# Fitting a Nanobody to the ParE Toxin

Target, the ParE toxin of the archaeal parDE toxin-antitoxin system: MLLNIMYEIRSIPLFDDVFSKIIPLNKQDDFKRRILKLSENPYAGKPLGYKYLREIKLDKFRVYYMVFDKEVIVLLITVSDKKTQKKTIDFIKQNTHLFKEIVKNINNKGVM

Starting nanobody, the first lead: QVQLQESGGGLVQAGGSLRLSCAASGNIRGISFMGWYRQAPGKEREFVAGIMGSEIIYADSVKGRFTISRDNAKNTVYLQMNSLKPEDTAVYYCAALDSISAKTYWGQGTQVTVSS

The predicted pose of the binder on its target:
Amino acid sequence: MLLNIMYEIRSIPLFDDVFSKIIPLNKQDDFKRRILKLSENPYAGKPLGYKYLREIKLDKFRVYYMVFDKEVIVLLITVSDKKTQKKTIDFIKQNTHLFKEIVKNINNKGVM
Amino acid sequence: QVQLQESGGGLVQAGGSLRLSCAASGNIRGISFMGWYRQAPGKEREFVAGIMGSEIIYADSVKGRFTISRDNAKNTVYLQMNSLKPEDTAVYYCAALDSISAKTYWGQGTQVTVSS
């Protein structure tokens, strides 16, 4: 018998704010549906130097996320276009410790 | 550009309390996170506490002893540090993340020394 592991998709205010500002309103529902597919395949995105740090390309935009296998969580970090991709990746790498602490706090509060 | 100004550090005996402040000024519209890190001599900088949106996050080592709060009118976050231990001795840094510019801003740091 095979078990399909479904990751919980979680976002942070950083993601929510940038997503709402840069993704056109008429594309947001489609992008959300495409992002939710990560729950079944969290490693579908391109690795960004670490196995746990990934990006998926949605049209001209990139969605950045971290995979937490122990917690069974995909944490949505932020969004960029192609022009700001490198700057955004550098910003995320500078702050990976914060994102890990966020996931620890989610897990310590139990179920959300 | 965002400027962060910390205050409130000092010397205190174990079991005592201190309150740190961090005021943000400049172009703060993109700030999505404000919080505190600390660095003891010979150790890496570590996360202490922060506020992202309505979410408050604490490191395990300070949970129950430290309380972070925010005064939005003054663009200031506070760290109330109670039941201080010698292990809390460090330079405490305020940090802010700007989601719009994808930049991290740091304060100058304020020394907290907890004597036994």

The structures and binding outcomes below are all computed, not measured in any assay; residues are numbered sequentially along each chain.

## F33->V, I56->Y, L97->Y and S99->D

When F33->V (CDR1), I56->Y (CDR2), L97->Y and S99->D (both CDR3) were introduced together into the current lead, predicted binding to the target was left essentially unchanged, and the lead stayed. F33 had packed on the toxin's L98, which V33 only grazed. Y97 kept the contact with the toxin's F91 and exchanged N95 for L14. D99 formed a salt bridge with the toxin's K21 but sat close to its acidic D17. These mixed effects may have cancelled, though four simultaneous swaps cannot be separated.

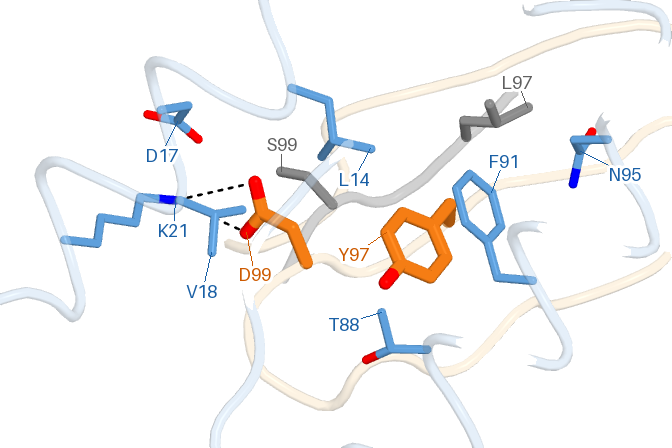
S99->D and L97->Y, with the old side chains gray, the new ones orange and target residues including L14, D17, K21 and F91 blue. Each close-up shows one of several predicted models, with close polar atoms joined by dashes; the text counts only contacts that most of the models share.

## F33->I

This candidate tested F33->I alone, at the same CDR1 position. The swap compromised predicted affinity for the target, a plain loss, and was not kept. Both the original phenylalanine and the new isoleucine packed on the toxin's L98, so the listed contacts do not explain the drop. They show only that greasy contact with L98 was not enough by itself.

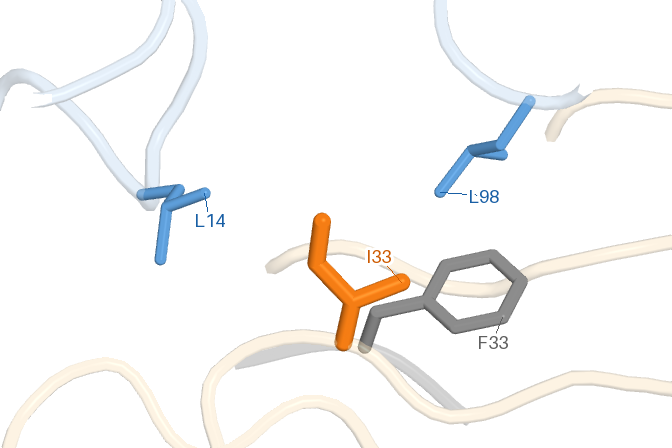
F33->I beside the target's L14 and L98.

## G53->I, L97->I, D98->E and T104->I

G53->I in CDR2, combined with L97->I, D98->E and T104->I in CDR3, was predicted to yield a much looser binder of the target, so the lead stood. In the lead, L97 packed on the toxin's F91 and N95, T104 hydrogen-bonded to N95, and G53 and D98 made only light contact. The candidate's placement was too uncertain for its new contacts to be read. Isoleucine cannot replace threonine's side-chain hydrogen bond, which may have contributed, but the four swaps share the result.

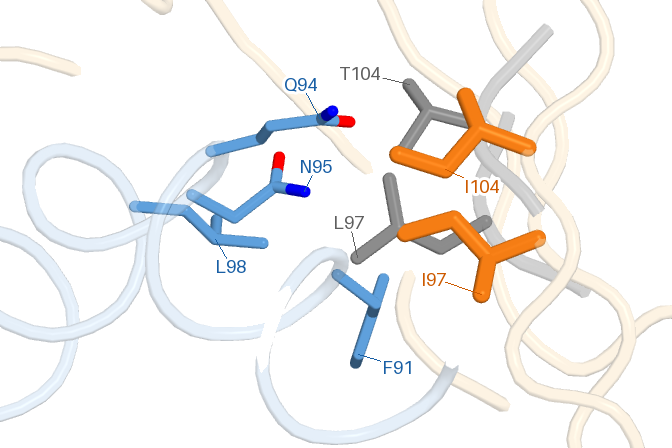
T104->I and L97->I near the target's F91, Q94, N95 and L98.

## I57->R

So, the I57->R candidate versus the current lead: the variant was predicted to bind far weaker, and it was dropped. I57, in CDR2, had packed on the toxin's E101 and I102. No dependable pose emerged for R57, so its contacts are unknown. A likely reason is that a charged side chain fits poorly where a greasy one had packed against I102, even with the acidic E101 nearby.

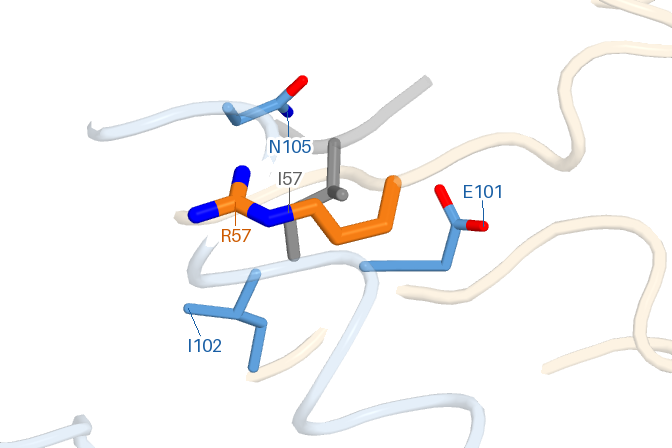
I57->R near the target's E101, I102 and N105.

## Y58->I

Binding-wise, the Y58->I candidate was predicted to be roughly unchanged, and the lead was retained. Y58, toward the end of CDR2, had made only slight contact with the toxin's E101 and N105. I58 instead hydrogen-bonded to N105 through its own backbone. With so little resting on the tyrosine side chain, its loss was probably easy to absorb.

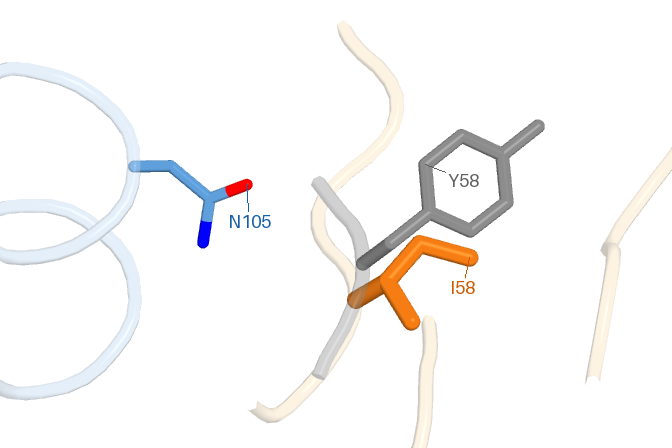
Y58->I beside the target's N105.

## L97->V

The L97->V candidate showed much poorer predicted binding and was set aside. This CDR3 leucine had packed on the toxin's F91 and N95; the valine version had no trustworthy pose from which to read contacts. Valine is greasy too, but smaller, so it may have filled the space beside F91 less well.

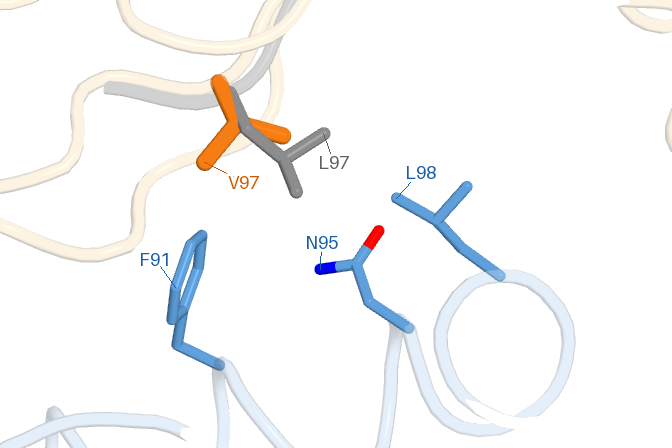
L97->V laid onto the earlier design's pose, near the target's F91, N95 and L98.

## G53->R

When G53->R was introduced into the current lead, predicted binding to the target improved plainly, and this candidate became the new lead. G53, in CDR2, had only brushed the toxin's P13. R53 packed on P13 and formed a salt bridge with D17, while the binder's I100 gained packing on V18. The likely benefit was a long, positively charged side chain placed near an acidic residue.

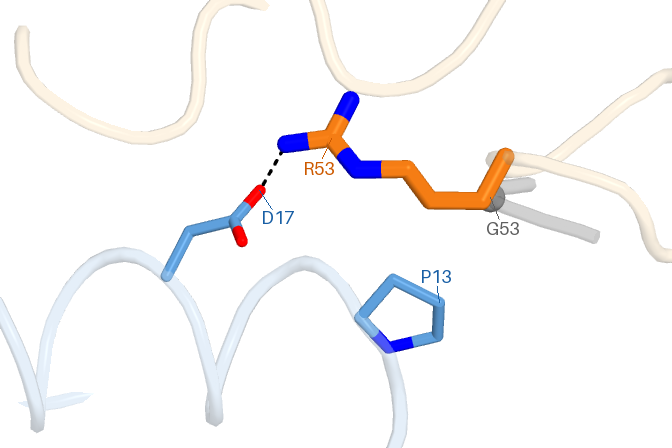
G53->R beside the target's P13 and D17.

## I57->V, Y58->F, S99->N and S101->N

The next candidate combined I57->V and Y58->F in CDR2 with S99->N and S101->N in CDR3. Against the R53 lead, it was predicted to bind about the same and was not carried forward. V57 kept the packing on the toxin's E101 and I102, and F58 kept its faint contacts. The N99 side chain gained hydrogen bonds to T78 and to the backbone of L14 and I77. N101 preserved a backbone hydrogen bond to K87, which does not depend on the side chain. The added polar contacts brought no clear net gain, and the contacts do not say why.

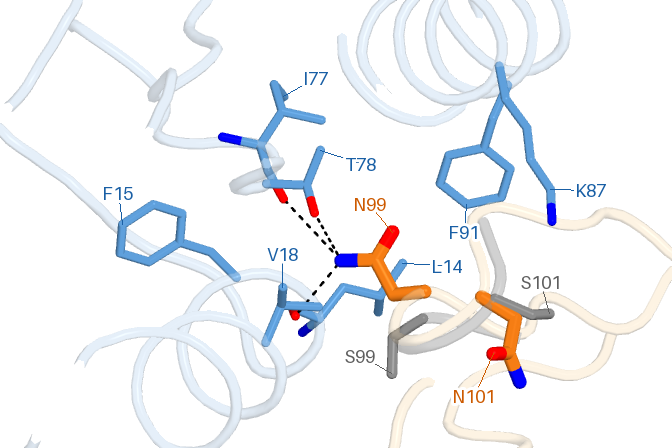
S99->N and S101->N near target residues including L14, I77, T78 and K87.

## T104->Y

The T104->Y swap severely compromised predicted affinity for the target, leaving the lead in place. T104, late in CDR3, now hydrogen-bonded to both Q94 and N95 of the toxin. Y104 had no reliable pose, so whether either bond survived is unknown. Tyrosine also carries a hydroxyl, but its much larger ring may not have fitted the space that threonine occupied.

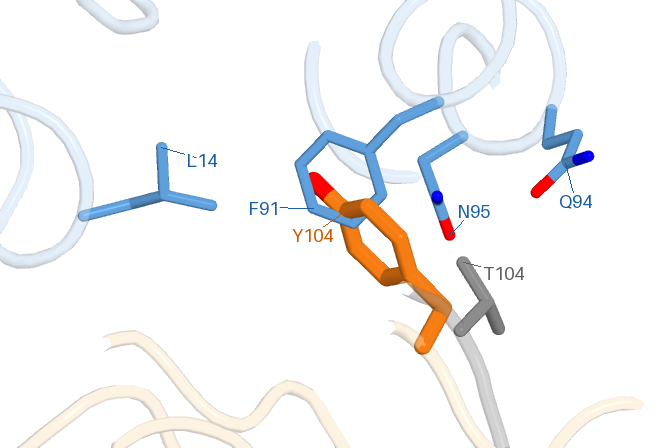
T104->Y laid onto the earlier design's pose, near the target's L14, F91, Q94 and N95.

## T104->Q

T104->Q, applied to this binder, was predicted to yield a far looser binder of the target and was rejected. Q104 kept the hydrogen bond to the toxin's N95 but lost the one to Q94. Elsewhere, the binder's F47 lost its backbone hydrogen bond to H97, and I100 lost its packing on V18. Glutamine is polar but longer than threonine, so size may again have mattered.

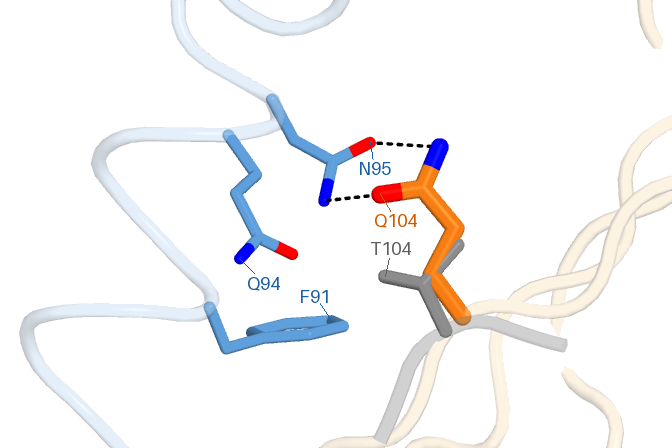
T104->Q near the target's F91, Q94 and N95.

## I57->M, S99->D, I100->L and S101->T

I57->M in CDR2 was joined by S99->D, I100->L and S101->T in CDR3. So, this candidate versus the current lead: it was predicted to bind far weaker, and the lead remained. In the lead, I57 packed on the toxin's E101 and I102, S99 on L14, and I100 on V18 and K21, while S101 made its backbone bond to K87. The candidate's pose was too unsure to show which of these contacts failed, so no single swap can be blamed.

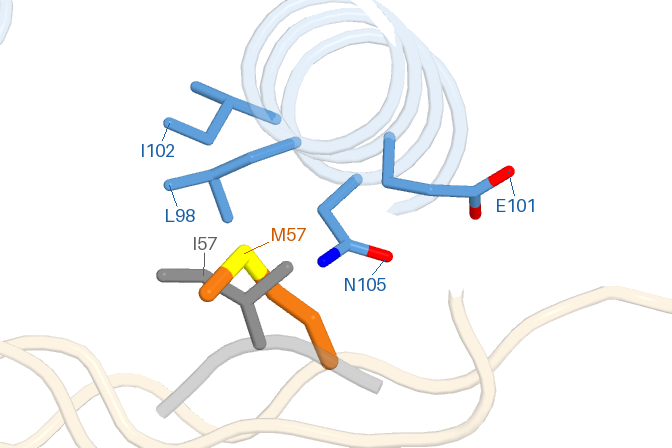
I57->M near the target's L98, E101, I102 and N105.

## S99->G

Binding-wise, the S99->G candidate was predicted to be plainly improved, and it replaced the lead. S99, in CDR3, had packed on the toxin's L14. G99 had only light contact with L14, V18, T78 and F91. Since direct contact shrank, the gain may reflect relief from crowding, glycine being the smallest residue; the contacts alone do not prove it.

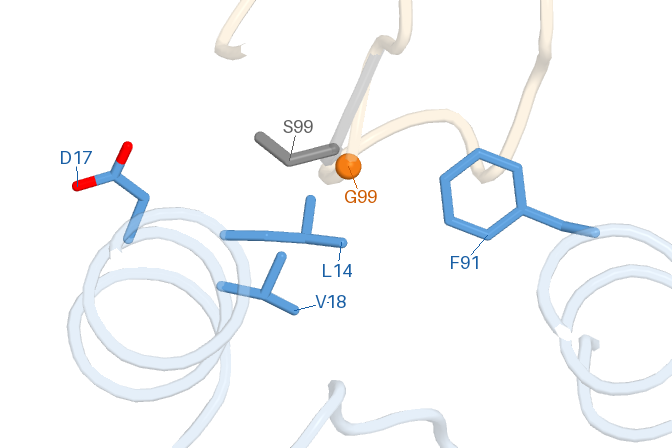
S99->G near the target's L14, D17, V18 and F91.

## I100->L

The I100->L candidate showed roughly unchanged predicted binding, so isoleucine stayed in the lead for now. Both residues, at the CDR3 tip, packed on the toxin's V18 and K21, and the neighboring A102 picked up packing on K87. The two side chains are similar in size and equally greasy, which fits the near tie.

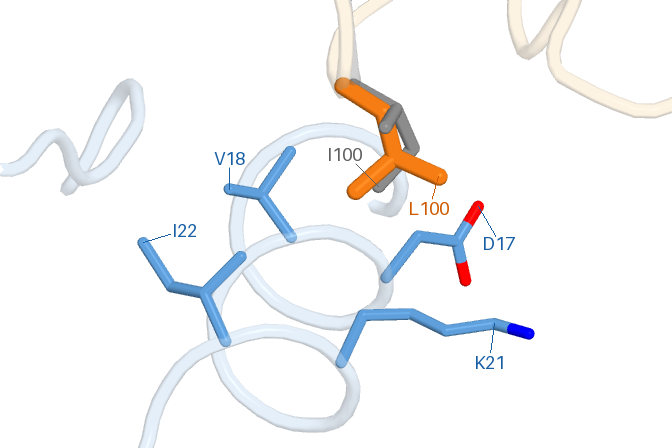
I100->L near the target's D17, V18, K21 and I22.

## I56->L

When I56->L was introduced into the current lead, predicted binding to the target stayed about the same, and the swap was not kept. I56, in CDR2, had no steady contact with the toxin. L56 made a backbone hydrogen bond to N105, and the binder's I57 added packing on L98. A side chain with little contact to lose probably had little influence.

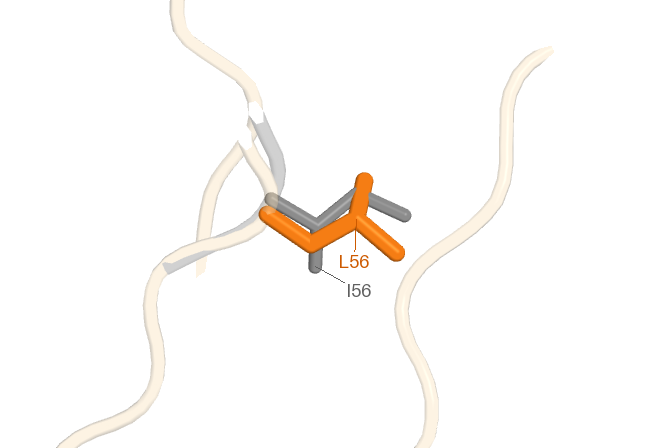
I56->L, with no target residue close enough to be drawn.

## E55->S

The E55->S swap spared predicted affinity for the target, with no clear change, and the lead was kept. In the starting model, E55 had formed a salt bridge with the toxin's K109, but in this later lead it had no steady target contact. S55 had none either. Removing the charge therefore cost no visible interaction.

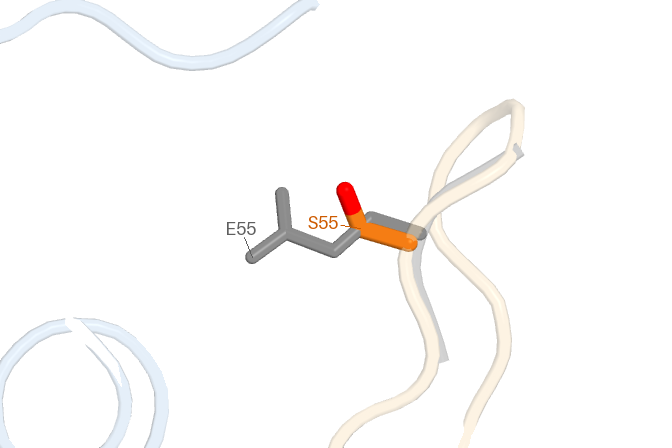
E55->S, with no target residue close enough to be drawn.

## F33->L, S54->G, I100->L and K103->T

This candidate paired F33->L in CDR1 and S54->G in CDR2 with I100->L and K103->T in CDR3. Together they were predicted to yield a plainly tighter binder of the target, which became the new lead. L33 still packed on the toxin's L98, and L100 still packed on V18 and K21. T103 hydrogen-bonded to K87, where K103 had only skimmed F91. Replacing one positive charge near another with a neutral polar group may have helped, but the gain belongs to the set.

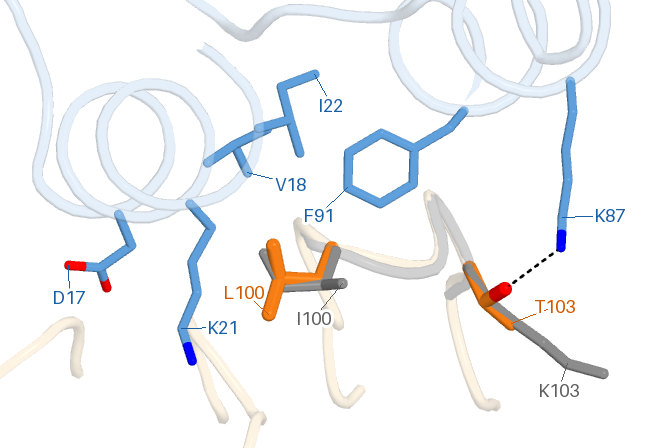
I100->L and K103->T near target residues including V18, K21, K87 and F91.

## L100->V

The L100->V candidate showed about the same predicted binding as the current lead, so L100 was retained. V100 kept the packing on the toxin's K21 but lost that on V18. The smaller side chain was still greasy, which may be enough at this position.

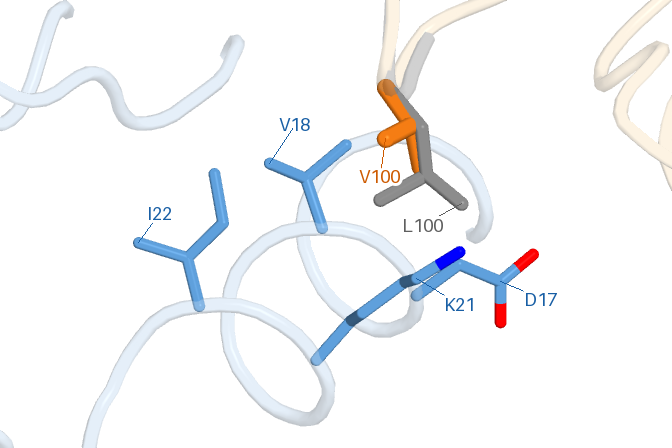
L100->V near the target's D17, V18, K21 and I22.

## R53->K

So, the R53->K candidate versus the current lead: they were predicted to bind about equally, and arginine stayed. K53 still packed on the toxin's P13 but no longer showed the salt bridge with D17. Lysine keeps the length and positive charge, so general attraction to D17 may have made up for the missing direct contact.

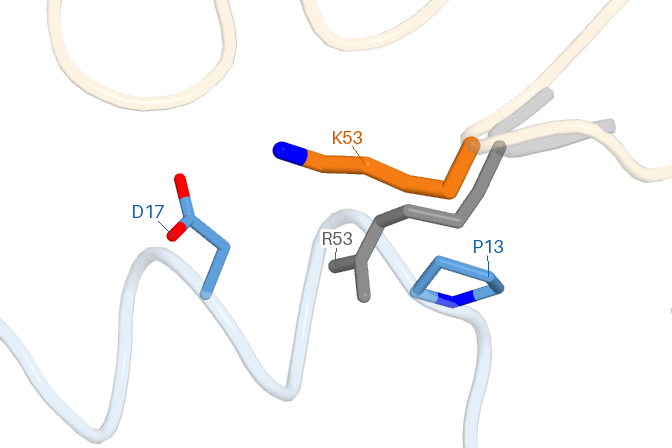
R53->K beside the target's P13 and D17.

## L97->T

L97->T, applied to this binder, was predicted to yield a far looser binder of the target, and it was discarded. T97 kept packing on the toxin's F91 but lost N95. New contacts elsewhere, including a salt bridge between the binder's K63 and the toxin's E101, did not make up for the swap. Threonine is smaller and more polar than leucine, a likely handicap beside F91.

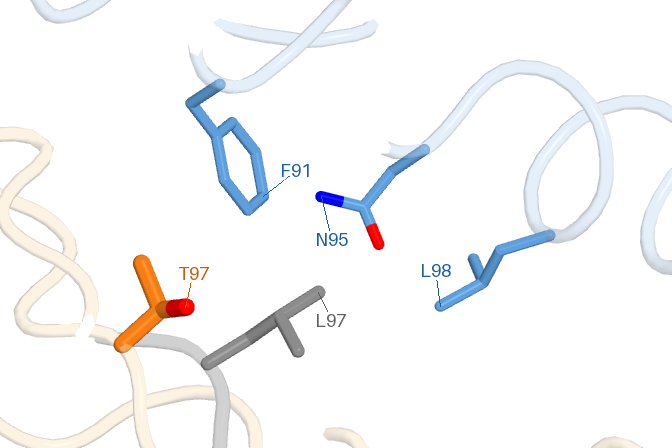
L97->T near the target's F91, N95 and L98.

## The overall best

The best design was the lead carrying F33->L, G53->R, S54->G, S99->G, I100->L and K103->T, predicted to bind far better than the starting nanobody: QVQLQESGGGLVQAGGSLRLSCAASGNIRGISLMGWYRQAPGKEREFVAGIMRGEIIYADSVKGRFTISRDNAKNTVYLQMNSLKPEDTAVYYCAALDGLSATTYWGQGTQVTVSS

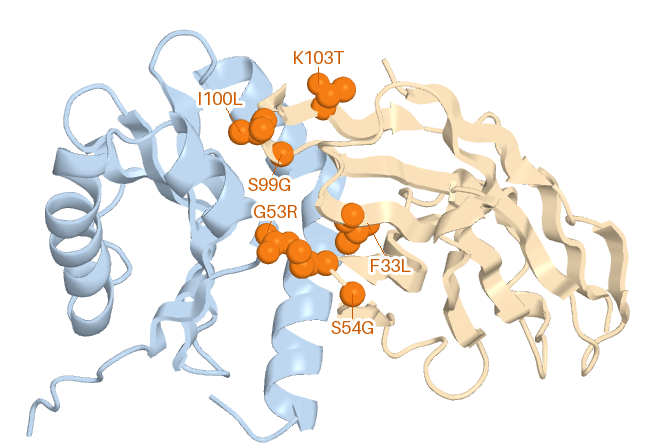
The whole final complex, with the target pale blue, the binder pale orange and the side chains that differ from the start shown as orange spheres.

## What this target wants from a binder

The predictions favor a greasy CDR3 anchor at position 97, against the toxin's F91 and N95. Leucine served best; valine and threonine each failed alone, and isoleucine failed within a group. Tyrosine was tolerated, but only in a combination. Position 104 favors threonine, which hydrogen-bonds to Q94 and N95. Tyrosine and glutamine were each costly, and isoleucine sat in a failed group.

In CDR2, position 57 wants a greasy side chain against E101 and I102. Isoleucine worked and valine was tolerated in a group, whereas arginine is one to avoid. Position 53 favors a long, positive side chain near P13 and the acidic D17, with arginine and lysine nearly equal.

Position 99 favors glycine, although aspartate and asparagine were tested only in groups. Position 100 accepts isoleucine, leucine or valine beside V18 and K21. At position 33, isoleucine was worse than phenylalanine, while leucine appeared in a successful group; its own share, like those of G54 and T103, remains unsettled.

Positions 55, 56 and 58 look forgiving, and are better suited to tuning other properties than to seeking affinity. Above all, the predictions advise against shrinking the anchor at 97, enlarging the side chain at 104 or putting a positive charge at 57.